The target was CsgE, a curli production assembly/transport protein from Salinibacter ruber.

The target sequence: MKKGISVAGLIIDRTHSVIGRDFQDAFNDHWTEPEGVSSFTIRIDEQPLPQFGSKIQVSVEGTTLFQAQLRPEYQRIRKAARQAAARTRYYLQEFYEPREVY

The starting antibody Fv, numbered sequentially along each chain: VH: QVQLVQSGAEVAKPGTSVKLSCKASGYTFTSYFMQWVKQRPGQGLEWIGTIIPNNGNTGYAQKFQGKATLTADKSSKTVYMHLSSLASEDSAVYYCARPSSDYASSMDYWGQGTSVTVSS VL: DIVMTQSHLSMSTSLGDPVSITCKASQDIIDILAWYQQKPGQSPRRLIYSADLRDIGVPDRFTGSGAGTDFTFTISSVQAEDLAVYYCQQYLSFPTTFGGGTKLEIK

In silico complex, binder last:
């Protein structure tokens, strides 16, 4: 639906460390809007794990689509974020049924 | 500790149906998909379908459309697979598994498998 | 659906030798691929995810590589306990799909 108020999607970034910020930046760099899907909210959460880096989780309405424990290694963070963006996009294309106004 | 415990072995006659179960514990049941995999004796892994317990949505491989039906019961944290119109080719071990979400730890959890034997 | 093809149904090798198992995807799956080991009578066990990352507790001799459509799983020095069938799986798109499996035999 391209008429009226149609939000292609929202990305809620709950990250706060260098790991999380690098992840979120790379996620956005690789994000491609799914066609024909609206009213979705992507949530990116970070849980610091002292001595082990951070746990990054990407979810849509309570369903976990990607999760990884990441250390401050830029190339690994970028790889993880690319995977998360791709998997999230495919989920939205294939399985997602919006619950809100479109 | 994540566990997937499947129901016991089944022996059934052709043309009947069977309902298999997979009880999950040790994680938030509604936050992860659950998938089912078929393996005939001496054969490879065949993906059957996936259910999203949070909303009940399902997806099936084309081969299993109409053969398998997945449902979930949030209160018992159990996924069910109903196999209809059983035939000899349905004789297999059936696994439930929580699909990997690319965890850095051992998040790839499989049930122990349920053997289904279809014989006259 | 994304078709995963393992061109070899079986491979034979000697203890201590390296072996490589290949897997091809019918379309670009980036590097969202896992490798599983299934020993006789057991459920599958994930060894590799994200094409090249080992699960916790998986020995260093198991490695994965590749991206796009072409992937390789390598055991650098085969041991007796490595007798198993090895499967690749793409988990990028739904439905998730497996390769047909490659049985590793020890001479």
């Amino acid at each position: 639906m391209k008429k009226g108020i149609s939000v292609a999607g929202l990305i809620i970034d709950r990250t706060h460390s260098v790991i999380g910020r690098d992840f979120q930046d790379a996620f956005n760099d690789h994000w491609t809007e799914p066609e024909g899907v609206s009213s979705f909210t992507i949530r990116i959460d970070e849980q610091p794990l002292p001595q082990f880096g951070s746990k990054i989780q990407v979810s849509v309405e309570g369903t976990t689509l990607f999760q990884a424990q990441l250390r401050p290694e830029y190339q690994r963070i970028r790889k993880a974020a690319r995977q998360a963006a791709a998997r999230t996009r495919y989920y939205l294309q294939e399985f997602y049924e919006p619950r809100e106004v479109y | 500790q994540v566990q997937l415990v499947q129901s016991g072995a089944e022996v059934a006659k052709p043309g009947t149906s069977v309902k298999l179960s997979c009880k999950a514990s040790g994680y938030t049941f509604t936050s992860y998909f659950m998938q089912w995999v078929k393996q005939r004796p001496g054969q490879g892994l065949e993906w059957i379908g996936t259910i999203i317990p949070n909303n009940g949505n399902t997806g099936y491989a084309q081969k299993f459309q109409g053969k398998a039906t997945l449902t979930a019961d949030k209160s018992s944290k159990t996924v069910y697979m109903h196999l209809s119109s059983l035939a000899s080719e349905d004789s297999a071990v059936y696994y439930c598994a929580r699909p990997s979400s690319d965890y850095a730890s051992s998040m790839d959890y499989w049930g122990q498998g349920t053997s289904v034997t279809v014989s006259s | 659906d994304i078709v995963m093809t393992q061109s070899h149904l079986s491979m034979s090798t000697s203890l201590g030798d390296p072996v490589s198992i290949t897997c091809k995807a019918s379309q670009d799956i980036i590097d969202i691929l896992a490798w599983y080991q299934q020993k006789p009578g057991q459920s599958p066990r994930r060894l590799i995810y994200s094409a090249d990352l080992r699960d916790i507790g998986v020995p260093d001799r198991f490695t994965g590589s590749g991206a796009g459509t072409d992937f390789t799983f390598t055991i650098s020095s085969v041991q007796a306990e490595d007798l198993a069938v090895y499967y690749c799986q793409q988990y990028l798109s739904f439905p998730t799909t497996f390769g047909g499996g490659t049985k590793l035999e020890i001479k």

Every structure, gain and loss here was a computed estimate rather than a measurement.

The first mutant, heavy D102->F, was predicted to bind less tightly than its parent, the starting design. The aspartate, in CDR-H3, had only grazed target F66, Q67 and A68. With phenylalanine the antibody could not be placed reliably, and those faint contacts did not explain why. The aspartate stayed.

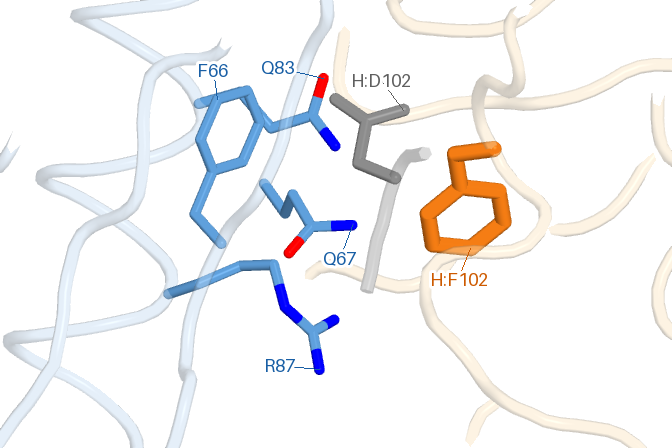
Heavy D102->F, with the old side chain in gray, the new one in orange, and target F66, Q67, Q83 and R87 in blue. Dashes in these pictures mark polar contacts in a single prediction; the text follows the consensus of the predictions, so the two can differ.

With light F94->E, the predicted grip on the target loosened. This CDR-L3 ring had rested against target E94 and F95, and the mutant had no dependable bound structure. Glutamate probably gave up nonpolar contact while bringing a negative charge close to another, so the parent was retained.

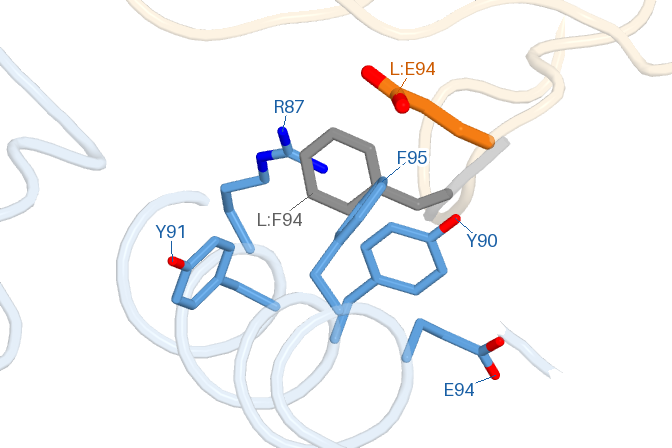
Light F94->E beside target Y90, Y91, E94 and F95.

As a result of light D31->E and light I32->L, both in CDR-L1, predicted affinity increased. The aspartate had formed salt bridges with target K79 and R82. The longer glutamate still lay against K79 but hydrogen-bonded to target Q83 instead, while leucine kept isoleucine's contact with Q83. Elsewhere, heavy S101 gained a backbone hydrogen bond to target Q67 and heavy Y103 lost one. Neither change could be credited alone, and this mutant became the parent.

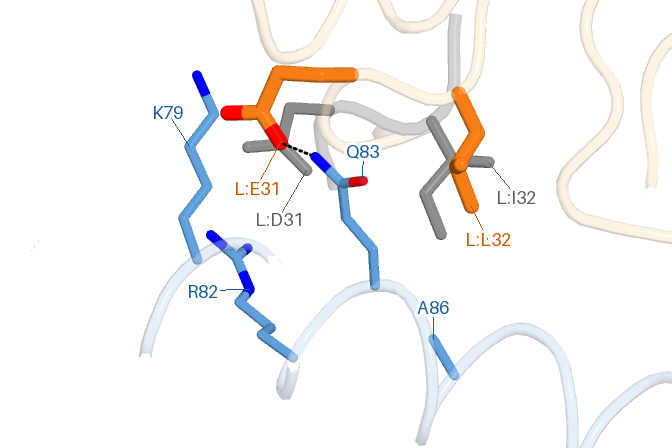
Light D31->E and I32->L with target K79, R82, Q83 and A86.

For heavy S101->Q with light E31->Y, the modelled interface was far worse than the parent's. The serine backbone had bonded to target Q67, and the glutamate had touched target K79 and Q83. The bulkier replacements may have fitted poorly, but there was no trustworthy structure to show it. Both were dropped.

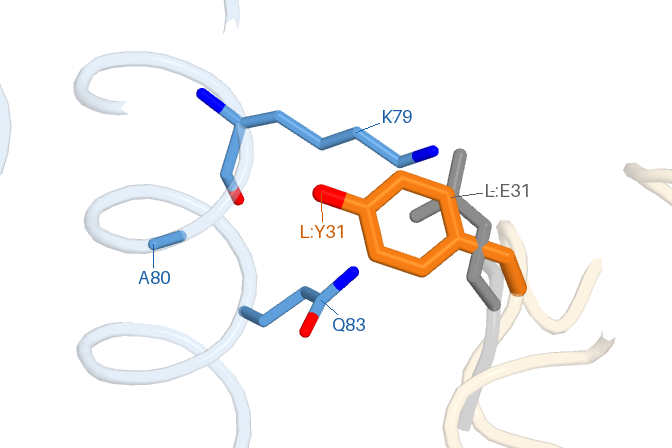
Light E31->Y, laid onto the parent's pose, with target K79, A80 and Q83.

Once the binder acquired light F94->A, the complex was expected to be much less stable. In this parent the ring lay against target Y91 and F95, and without it no convincing arrangement emerged. Alanine added no charge, so the two substitutions here together suggested that the large nonpolar side chain itself mattered. Phenylalanine remained.

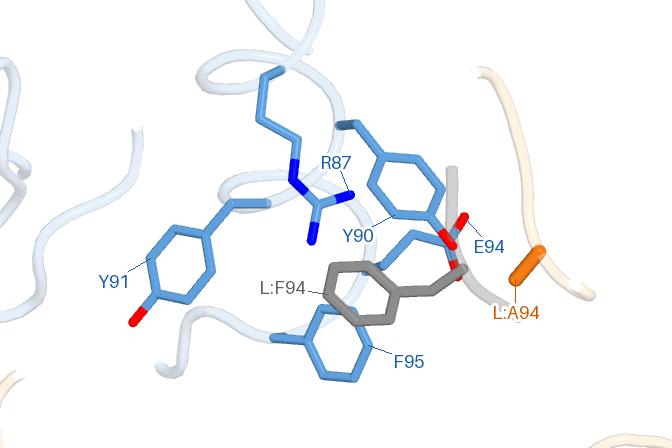
Light F94->A facing target Y90, Y91, E94 and F95.

The mutant with heavy S101->I and heavy A104->G was predicted to bind far more tightly than the parent. Serine had offered just a backbone hydrogen bond to target Q67. Isoleucine bonded to it backbone to backbone and also packed against target T64 and Q67. Glycine, like the alanine, made little contact. Heavy D102 now engaged Q67 and heavy Y103 regained its backbone bond, although heavy S31 and Y32 lost contacts with target T64, and heavy I52 with target Y91.

Branched isoleucine favors an extended backbone and glycine permits unusual turns, so together they may have helped CDR-H3 lie along the target's strand. The pair was carried forward.

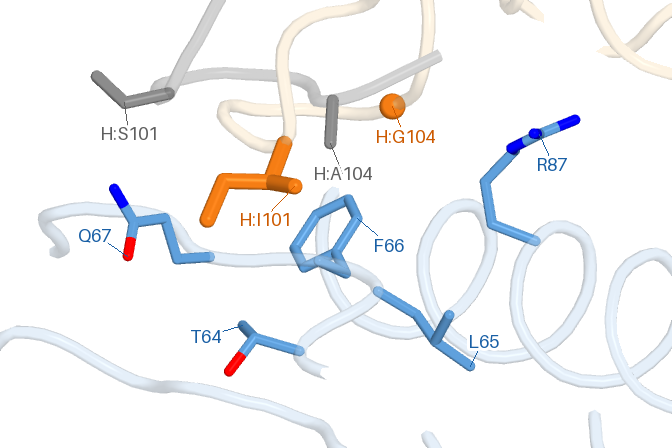
Heavy S101->I and A104->G, with the old binder laid onto the new pose, near target T64, F66, Q67 and R87.

The computed grip loosened with light S50->T. This CDR-L2 serine had hydrogen-bonded to target Q83, which threonine scarcely reached, perhaps because its extra methyl group turned the hydroxyl away. A new bond from heavy Y103 to the backbone of target Q69 did not make up the difference, and serine stayed.

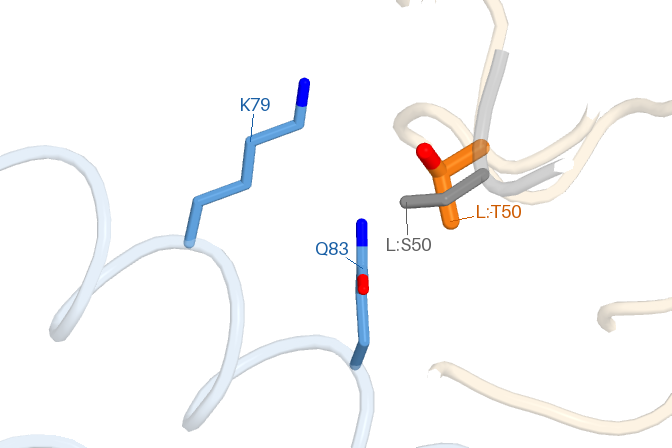
Light S50->T with target K79 and Q83.

Following heavy Y103->Q and light I30->R, predicted affinity fell sharply. The tyrosine had covered target F66 and A68, and the isoleucine had leaned on target R82. The mutant could not be positioned with confidence. Losing the ring or setting arginine beside arginine could each have hurt, and neither change was kept.

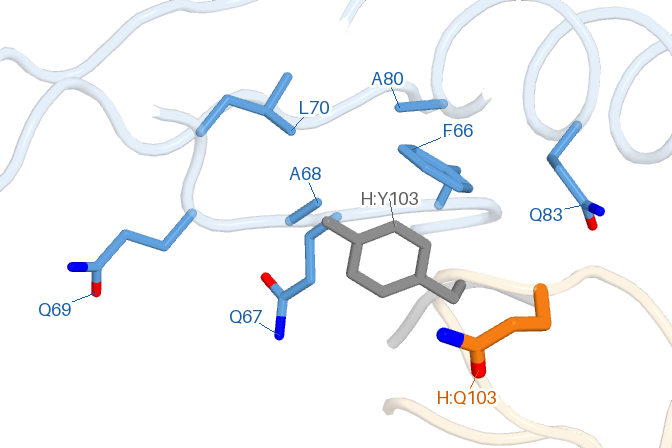
Heavy Y103->Q among target F66, Q67, A68 and A80.

The interface computed for light S50->N with light L53->W was much poorer than the parent's. Tryptophan packed against target R76, which leucine had only brushed, but asparagine lost the hydrogen bond to target Q83. Heavy D102 and Y103 also lost their bonds to target Q67. The added packing apparently could not pay for the lost polar contacts, so the parent stood.

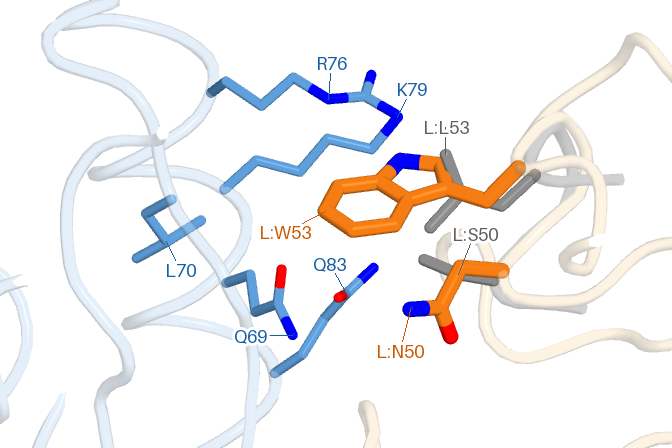
Light S50->N and L53->W near target R76, K79 and Q83.

Given heavy I52->F and heavy Y103->L, the complex was predicted to be far less stable. The CDR-H2 isoleucine had touched target F95, and the tyrosine target F66 and A68. No reliable structure emerged. Both replacements were hydrophobic, which suggested that shape mattered in at least one place, and both were discarded.

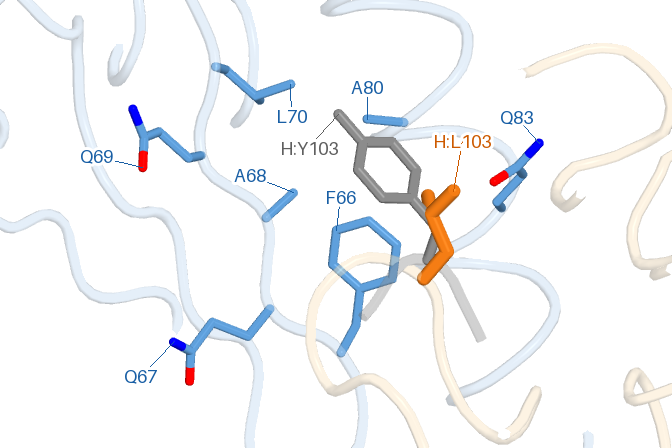
Heavy Y103->L beside target F66, Q67, A68 and A80.

The mutant combining heavy Y103->F and heavy S105->E was expected to bind much less tightly than the parent. Phenylalanine preserved the tyrosine's contacts and added target A80. Glutamate replaced serine's hydrogen bond to target R87 with packing and a salt bridge, while light L32 lost its contact with that arginine. These mostly attractive contacts did little to explain the loss. The pair was set aside.

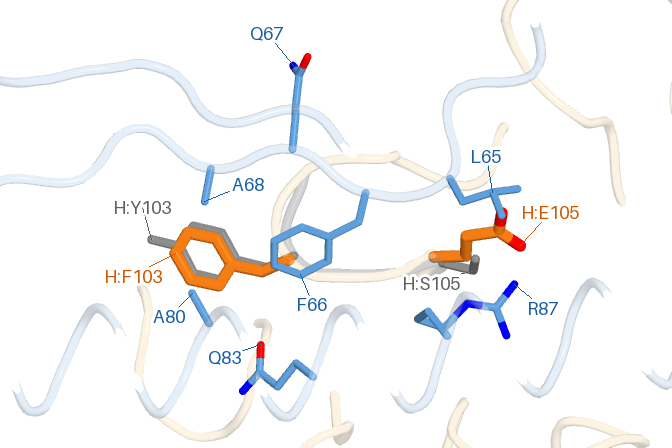
Heavy Y103->F and S105->E with target F66, A68, A80 and R87.

With heavy S105->E alone, the modelled grip loosened too, though by less. The salt bridge to target R87 formed again, and heavy Y103 gained a bond to the backbone of target Q69. Accommodating a larger, charged side chain may have cost more than the bridge returned. The comparison also implied that removing the tyrosine hydroxyl had deepened the previous loss. The parent was unchanged.

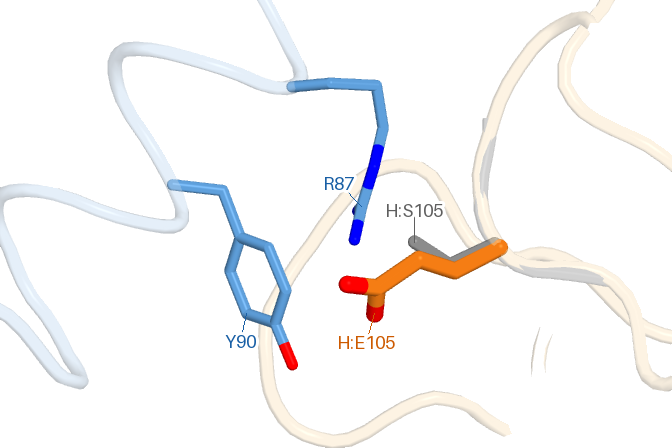
Heavy S105->E next to target R87 and Y90.

As a result of light E31->F and light S50->Q, computed affinity dropped steeply. The old residues had contacted target K79 and Q83, respectively. Now the antibody shifted, with phenylalanine against target A68, L70, R76 and A80, and glutamine against target A68 and Q69. Heavy I101 and D102 lost their hydrogen bonds to target Q67, a plausible price of the move. Neither change survived.

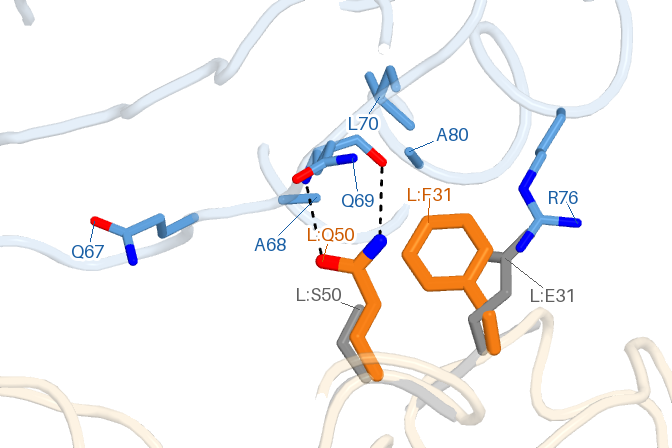
Light E31->F and S50->Q, with the old binder laid onto the new pose, near target A68, Q69, L70, R76 and A80.

For heavy S105->G, the predicted interface was better than the parent's. Glycine surrendered the serine's hydrogen bond to target R87, but packing appeared elsewhere: heavy F33 met target L65, heavy I101 met target F66, and heavy Y103 met target A80. Taken with the glutamate result, this suggested that room or flexibility here was worth more than a side-chain bond to the arginine. This mutant became the parent.

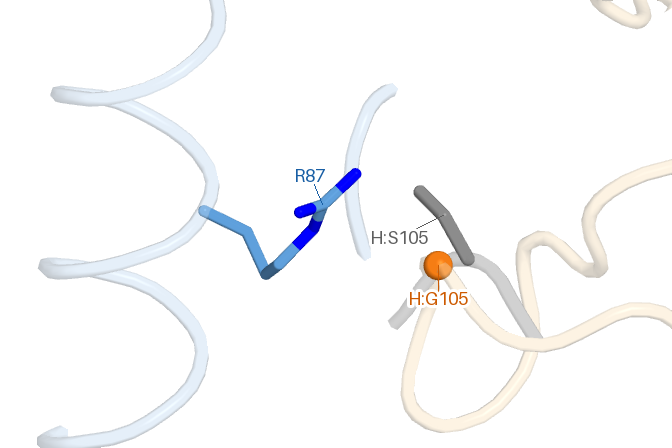
Heavy S105->G beside target R87.

With light I30->N and light F94->I in place, the complex was expected to be less stable. Asparagine kept contact with target R82 but lost target Q83, while the new isoleucine touched target Y90, E94 and F95, as the ring had. Heavy F33 also let go of target L65, and light L32 of target R87. Thinner packing was a likely cause, though either change could have been responsible, and both were dropped.

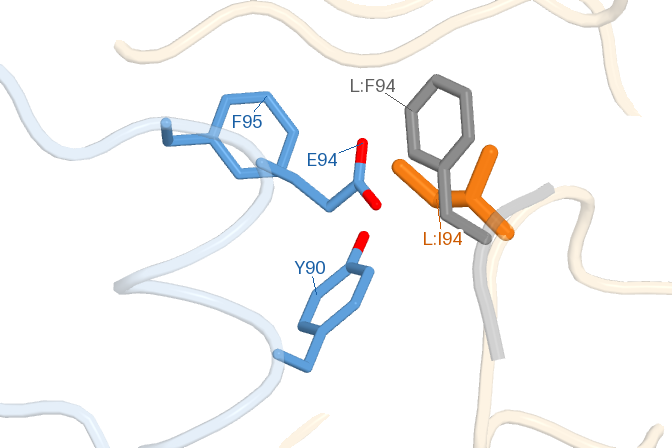
Light F94->I against target Y90, E94 and F95.

The heavy F33->S mutant was predicted to bind less tightly than the parent. This CDR-H1 ring had spanned target T63, L65 and Y91, whereas serine, presumably too short, made no lasting contact. Light S93 picked up target Y90, but light I30 lost target Q83. Phenylalanine was retained.

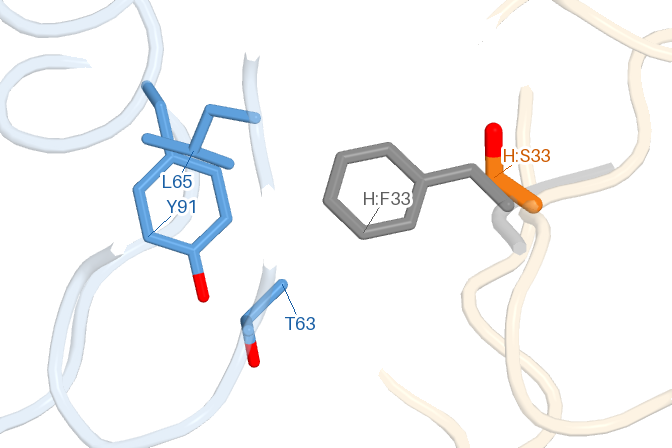
Heavy F33->S with target T63, L65 and Y91.

The best design therefore carried light D31->E and I32->L with heavy S101->I, A104->G and S105->G. It had a confidently modelled interface and was predicted to bind far better than the start.

Its sequence: VH: QVQLVQSGAEVAKPGTSVKLSCKASGYTFTSYFMQWVKQRPGQGLEWIGTIIPNNGNTGYAQKFQGKATLTADKSSKTVYMHLSSLASEDSAVYYCARPSIDYGGSMDYWGQGTSVTVSS VL: DIVMTQSHLSMSTSLGDPVSITCKASQDIIELLAWYQQKPGQSPRRLIYSADLRDIGVPDRFTGSGAGTDFTFTISSVQAEDLAVYYCQQYLSFPTTFGGGTKLEIK

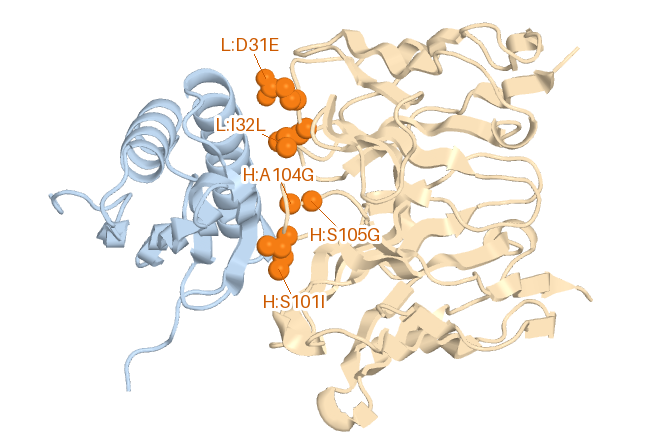
The whole final complex, with the target in pale blue, the binder in pale orange, and side chains that differ from the start as orange spheres.

So what did CsgE want from a binder? Along the target strand around Q67, the predictions favored a CDR-H3 held by backbone hydrogen bonds, with branched, nonpolar heavy I101, polar heavy D102 and aromatic heavy Y103. Glycines followed at heavy 104 and 105, beside target R87, though only the second was tested alone. Around target Y90, Y91 and F95, they favored rings at heavy 33 and light 94, alongside heavy I52. On the helical face around target K79, R82 and Q83, they favored acidic light E31 and D52, aliphatic light I30 and L32, and a small hydrogen-bonding serine at light 50.

They argued against stripping away those rings, enlarging light 50 or heavy 105, and adding bulky groups whose new contacts came at the expense of the hydrogen bonds to target Q67.